Interviewer: A proline sits among the acidic residues of a helical stretch on our target, a bacterial GCN5 N-acetyltransferase.

The target sequence is: MSYQIRPFRPADTQGVVDLIIPIQQGEFGVPVTLQDQPDLLDIENFYQRQGGFWVAEAEGRIIGSIALIRFGTAQAALRKMFVAAPWRGRAHGVGQALLETLLAQARAQGIVEITLGTVEILRAACRFYEKNGFVAVAKADLPPAYPRMAVDTLFYQLRLS

The starting minibinder, 90 residues long, is: MKVSLEDLSPRDREAILRIAREAARLLREYLRERGFREAREEDFELHIYKVNENIYYIILYAKVEEGYSPYAVARYNARTGEWKIINVGA

Co-folded model of the target and the binder:
Amino acid sequence: MSYQIRPFRPADTQGVVDLIIPIQQGEFGVPVTLQDQPDLLDIENFYQRQGGFWVAEAEGRIIGSIALIRFGTAQAALRKMFVAAPWRGRAHGVGQALLETLLAQARAQGIVEITLGTVEILRAACRFYEKNGFVAVAKADLPPAYPRMAVDTLFYQLRLS
Amino acid sequence: MKVSLEDLSPRDREAILRIAREAARLLREYLRERGFREAREEDFELHIYKVNENIYYIILYAKVEEGYSPYAVARYNARTGEWKIINVGA
Repeated sequence: MSYQIRPFRPADTQGVVDLIIPIQQGEFGVPVTLQDQPDLLDIENFYQRQGGFWVAEAEGRIIGSIALIRFGTAQAALRKMFVAAPWRGRAHGVGQALLETLLAQARAQGIVEITLGTVEILRAACRFYEKNGFVAVAKADLPPAYPRMAVDTLFYQLRLS
Repeated sequence: MKVSLEDLSPRDREAILRIAREAARLLREYLRERGFREAREEDFELHIYKVNENIYYIILYAKVEEGYSPYAVARYNARTGEWKIINVGA
């Protein structure tokens, strides 16, 4: 089975919601709804005009996402990193392809620092970021303007040379 | 779903415009604190989303720099008239 990484299009909105919400609610047990995430209602302006939003598409379905959102002159946040369960793992490489796409665009936009937040129970995500050169940072050391989500308990940062 | 101001009832339109003015005030403070130029009226872009029969999200963008548009997000309950700014920043 093959997939394609490409920029988000407005027609993908429902597919992105259908990917993300069940993972958040069902797998992570996080009590968030679409009403708690207005950024998912306006991906074009929240992410694409201020960084980027990319999807992985297979068989006409959205099976992965990743977002970049600028919060400073050369600083951005990585958000909305999700991969549908059947597509996870080294065999498909969806997560890696999404991250590499985001990093290429971040460099093209002059971003030198990427920050993200996650939760401790997502150990696979933490290992993935560490393999890709992200370093754990304390909450107290986060950039003041970083748009921190209340549910995040762990933070990672990558400096782009 | 995205809605335009002209598609709203007069009551909801008035409420949302009031919310947008407060959002703009907060965004100007946010930008000033961070050393950006003063936001002009034409720098603001208002987006309105109806998420169910009672709830709207109002997103105001301040487009003061290419590729960087700080925003304010508000939630408005059209049944009760209650609203609040829920986020200001990037």

What surrounds that proline?

Designer: It is the target's P38, with D36, D39 and D42 nearby and F46 further along. Every structure and binding outcome we discuss is a computational estimate, and none has been measured.

Interviewer: The first variant changes the binder from E to Y at position 45, in strand 1, and from A to T at position 90, the chain's end. What happens?

Designer: The starting design has no reliable placement on the target, so neither old residue has contacts to describe. Predicted affinity decreases. The variant cannot be placed reliably either, which leaves the loss unexplained.

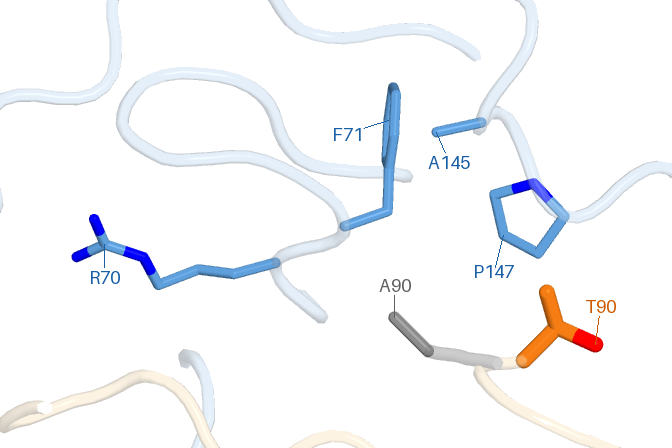
A to T at position 90, with the old side chain gray, the new one orange, and target residues R70, F71, A145 and P147 blue. Each close-up shows one of several predicted models, with close polar atoms joined by dashes; a bond that most other predictions lack is treated as absent in the text.

Interviewer: Back on the starting design, what about H to K at position 47, in strand 1, with Y to N at position 57, in strand 2?

Designer: The pair is expected to hurt. How the chains meet remains uncertain, and I cannot blame either swap individually.

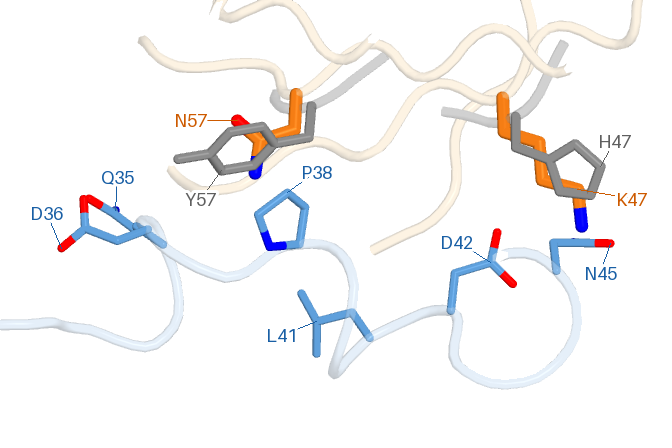
Y to N at position 57 and H to K at position 47, with target residues Q35, P38, D42 and N45.

Interviewer: And V to Q at position 73, in strand 3?

Designer: It comes out behind in the prediction, again without a trustworthy arrangement to explain why. The starting design stays.

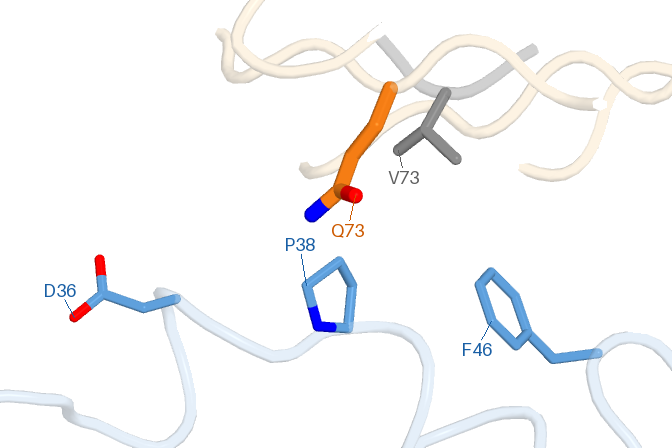
V to Q at position 73, with target residues D36, P38 and F46.

Interviewer: Suppose the swap is E to D at position 45.

Designer: Predicted affinity is about the same, and the swap is not kept. The shorter acid finds no consistent partner on the target.

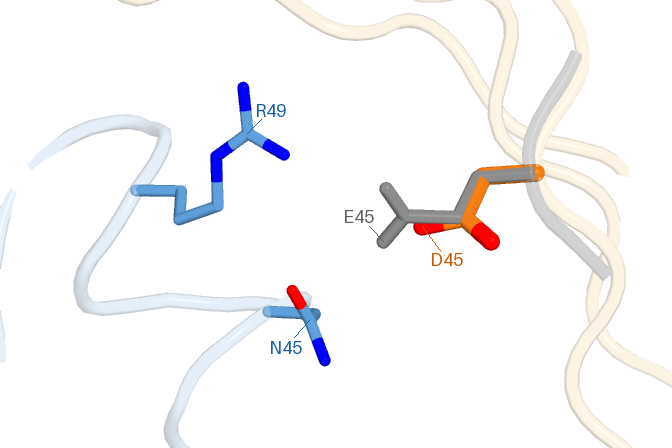
E to D at position 45, with target residues N45 and R49.

Interviewer: What about Y to F at position 57, which removes a hydroxyl?

Designer: That comes out level in the prediction, so the starting design stands. The ring rests against the target's Q35 and P38, and the hydroxyl seems to matter little.

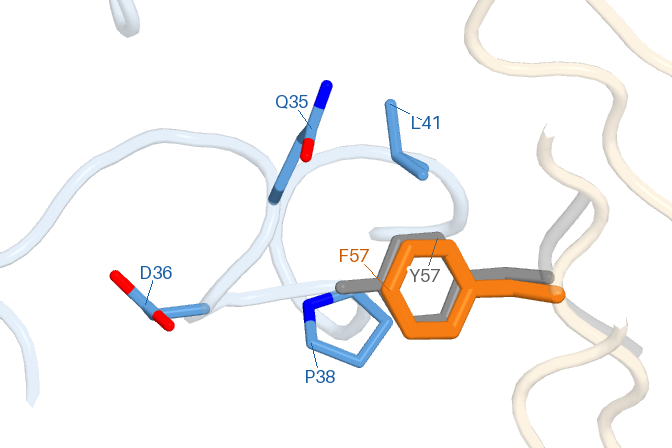
Y to F at position 57, with target residues Q35, D36, P38 and L41.

Interviewer: Next comes Y to A at position 57, with R to K at position 75, in strand 3.

Designer: Neither old residue has dependable contacts in the starting model. Predicted affinity increases greatly, making this the best design so far. A57 lies against the target's P38, and K75 forms a salt bridge with its D36. A small side chain may let the sheet settle over the proline, but the swaps arrive together, so neither gets sole credit.

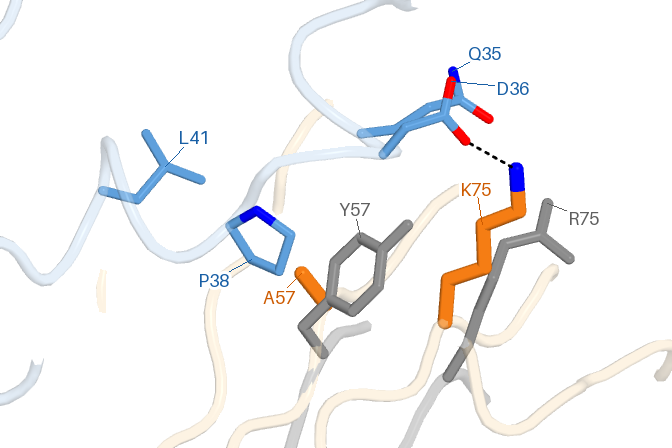
Y to A at position 57 and R to K at position 75, with target residues Q35, D36 and P38.

Interviewer: On that background, how does V to Q at position 73 fare?

Designer: The valine touches the target's P38. This time the swap is predicted to strengthen binding, and it is kept. Glutamine retains P38, reaches F46 and hydrogen bonds to the backbone of D39, while the binder's K75 and I86 gain contacts nearby. The same swap fell behind earlier, so its amide probably helps only once the sheet is seated.

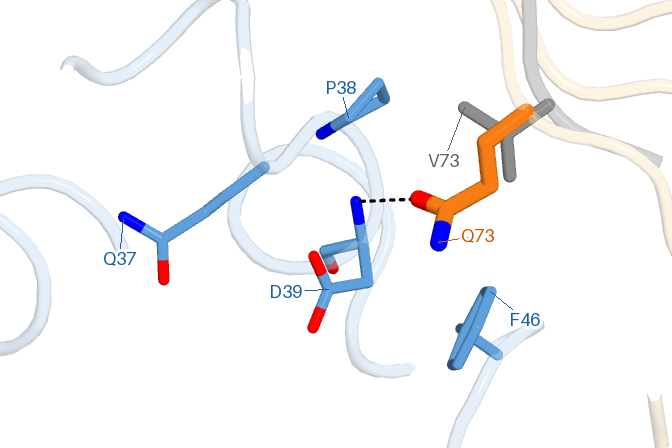
V to Q at position 73, with target residues P38, D39 and F46.

Interviewer: What of I to F at position 59, in strand 2?

Designer: The isoleucine nestles among the target's P38, D42 and F46. Replacing it is predicted to destabilize the complex severely, so it stays. Phenylalanine touches those residues plus D39, but the binder's Y49 and Q73 lose their hydrogen bonds to the target backbone. The larger ring likely pushes its neighbors out of position.

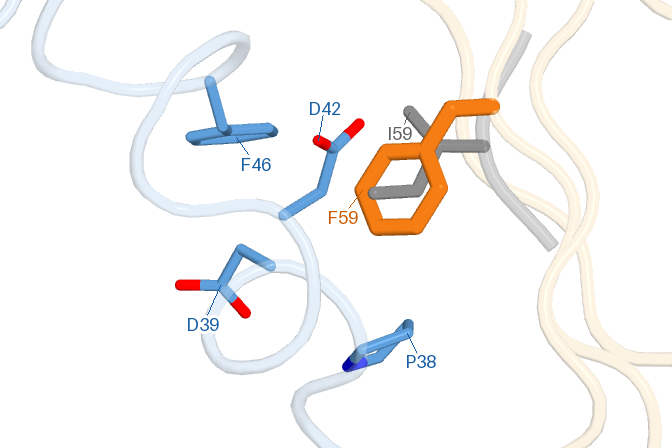
I to F at position 59, with target residues P38, D39, D42 and F46.

Interviewer: Now take S to Y at position 69, in a loop, with Q to F at position 73.

Designer: S69 makes a backbone hydrogen bond to the target's Q50, and Q73 engages its P38, D39 and F46. This variant comes out behind in the prediction and is dropped. Y69 adds contact with R49 and Q50, while F73 touches D36 and P38 but gives up F46 and the D39 bond. Losing the amide may be the cost, though this pair alone cannot show that.

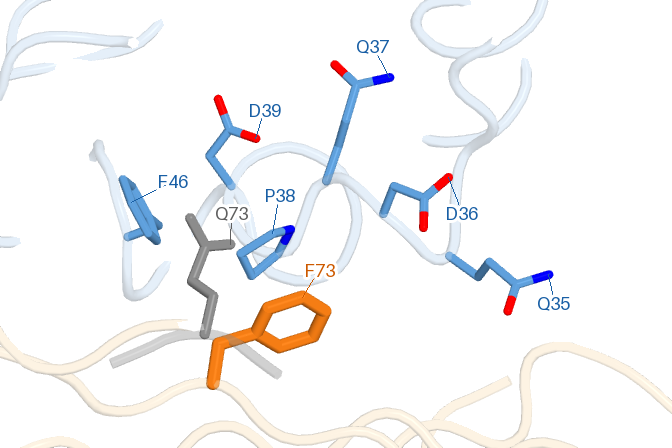
Q to F at position 73, with target residues D36, P38, D39 and F46.

Interviewer: And S to Y at position 69 by itself?

Designer: The serine offers only that backbone bond to Q50. Predicted affinity increases, and Y69 is carried forward. The bond survives, and the ring leans on the target's R49, whose flat, charged group suits an aromatic partner. The binder's E65 also gains a salt bridge with the target's R70, and its K63 no longer sits near the like-charged R49. This points to F73 as the previous variant's liability.

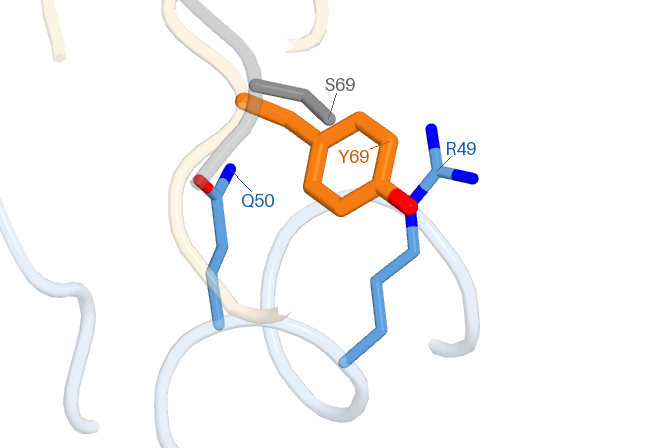
S to Y at position 69, with target residues R49 and Q50.

Interviewer: Next door in the loop, what does Y to F at position 68 do?

Designer: The tyrosine lies against the target's R70 and F71 and hydrogen bonds to the F71 backbone. Predicted affinity hardly moves, and the swap is not adopted. Phenylalanine keeps both neighbors without the bond, suggesting the hydroxyl is dispensable.

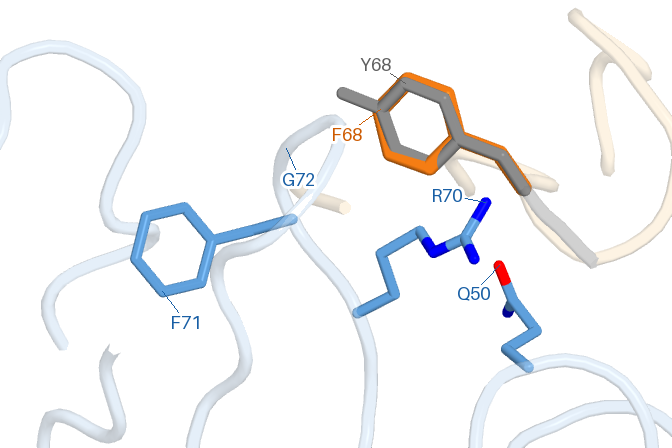
Y to F at position 68, with target residues R70, F71 and G72.

Interviewer: Consider A to M at position 57, with G to Y at position 67, in the loop.

Designer: A57 touches the target's P38, while G67 only grazes its R49, Q50 and R70. Together the swaps are expected to hurt badly, and both are discarded. M57 adds Q35 and Y67 meets R70, but the binder's H47, E65 and Q73 lose polar links to D42, R70 and D39 respectively. Crowding over the proline or losing glycine's flexibility could each be responsible.

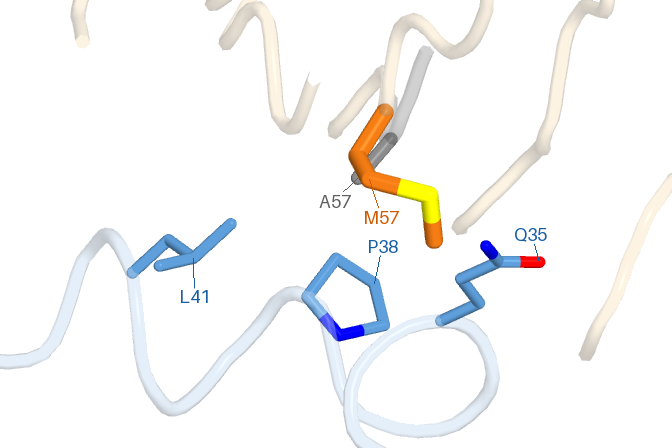
A to M at position 57, with target residues Q35, P38 and L41.

Interviewer: What if Y to F at position 68 comes with Y to P at position 71, in strand 3?

Designer: Y68 contacts the target's R70 and F71, and the binder's Y71 touches the target's F46. The pair is predicted to stabilize the complex and gives the best design so far. Both new residues keep those neighbors, and the binder's A90 now reaches the target's I69 and P147. Since F68 alone was neutral, proline likely supplies the gain, alone or in combination, perhaps by stiffening the backbone beside the loop.

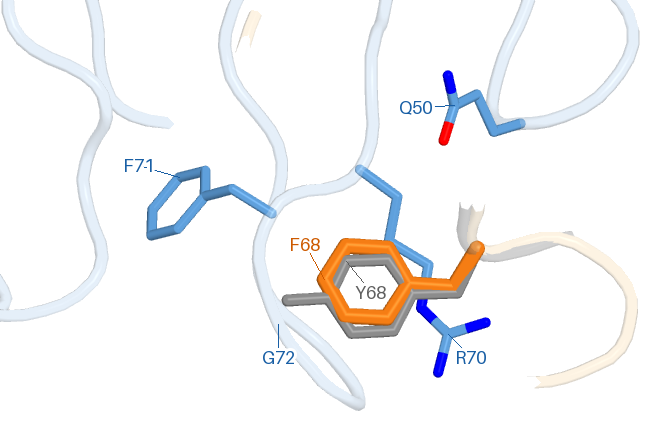
Y to F at position 68, with target residues Q50, R70, F71 and G72.

Interviewer: Then F to L at position 68?

Designer: The ring sits against the target's R70 and F71. The prediction is essentially a tie, so F68 remains. Leucine covers both and also G72, which suggests a sizable nonpolar side chain is enough.

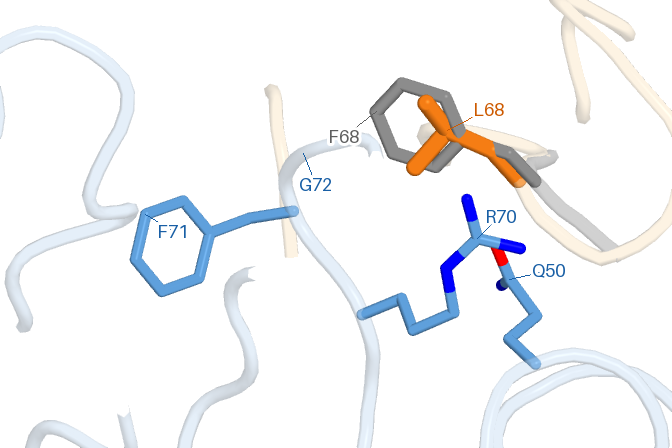
F to L at position 68, with target residues R70, F71 and G72.

Interviewer: How about Y to K at position 49, in strand 1, with Y to Q at position 61, in strand 2?

Designer: Both tyrosines hydrogen bond to the target's D42. Y49 also lies against L41 and Y61 against N45 and F46, each bonding to the target backbone too. The swaps are predicted to weaken binding sharply and are left out. K49 keeps the L41 contacts and forms a salt bridge with D42, while Q61 bonds to the target's N45 and R49 but leaves D42 and F46. The binder's H47 and I59 lose interactions with D42 as well. New polar contacts apparently cannot replace what the rings provide, though I cannot say which matters more.

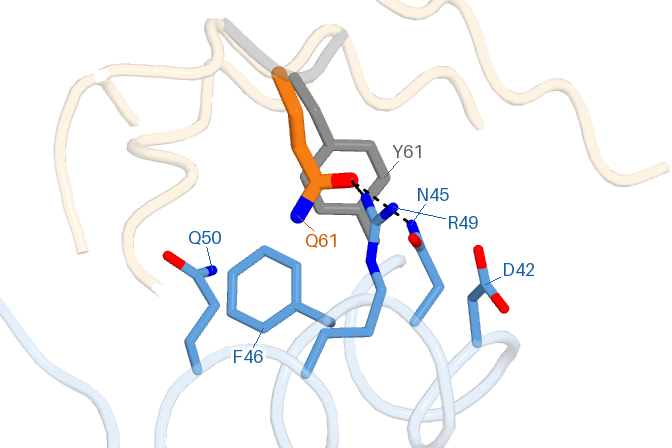
Y to Q at position 61, with target residues D42, N45, F46 and R49.

Interviewer: And Y to M at position 30, in helix 1, with I to S at position 55, in strand 2?

Designer: Y30 hydrogen bonds to the backbone of the target's A145, and I55 touches its Q35. Predicted affinity holds steady, and neither swap is kept. M30 has no lasting contact, but the binder's R34 takes up the A145 bond and S55 still meets Q35, which may explain the tolerance.

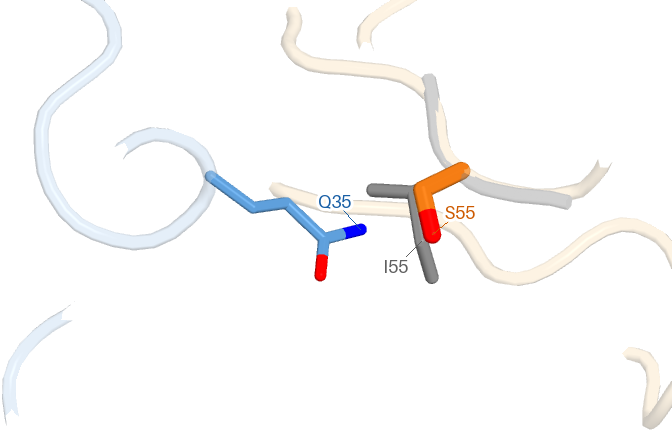
I to S at position 55, with target residue Q35.

Interviewer: Which design ranks highest overall?

Designer: The one carrying A57, F68, Y69, P71, Q73 and K75. It comes out far ahead of the start in the prediction, with a confidently modelled interface.

Its sequence is: MKVSLEDLSPRDREAILRIAREAARLLREYLRERGFREAREEDFELHIYKVNENIYAIILYAKVEEGFYPPAQAKYNARTGEWKIINVGA

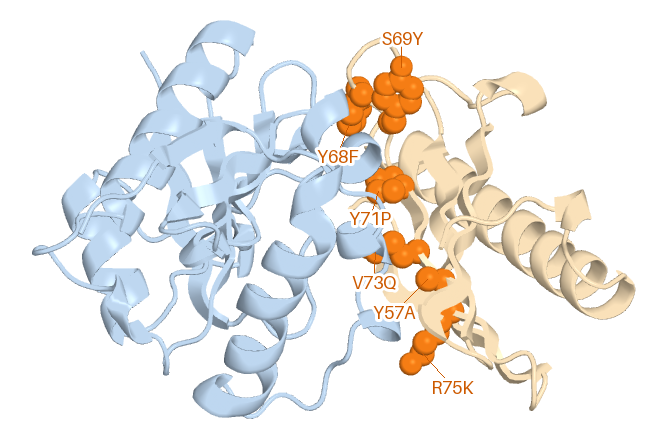
The whole final complex, with the target pale blue, the binder pale orange, and side chains that differ from the start as orange spheres.

Interviewer: So what does this target want from a binder?

Designer: The predictions favor a sheet fitted closely over the target's P38, D42 and F46. On the binder, that means a small A57 and a branched I59 against the proline, Q73 bonding to the D39 backbone, and K75 pairing with D36, though A57 and K75 are supported only as a pair. H47, Y49 and Y61 surround the target's D42 with rings that also hydrogen bond.

Around the binder's loop, they favor Y69 against the target's R49, an acidic E65 facing R70, a ring or leucine at 68, and proline at 71. Positions 30 and 55 appear more forgiving.

They disfavor phenylalanine at 59 or 73, enlarging 57 and 67 together, and trading both tyrosines at 49 and 61 for flexible polar side chains. Added contact is expected to hurt here when it costs the surrounding hydrogen bonds.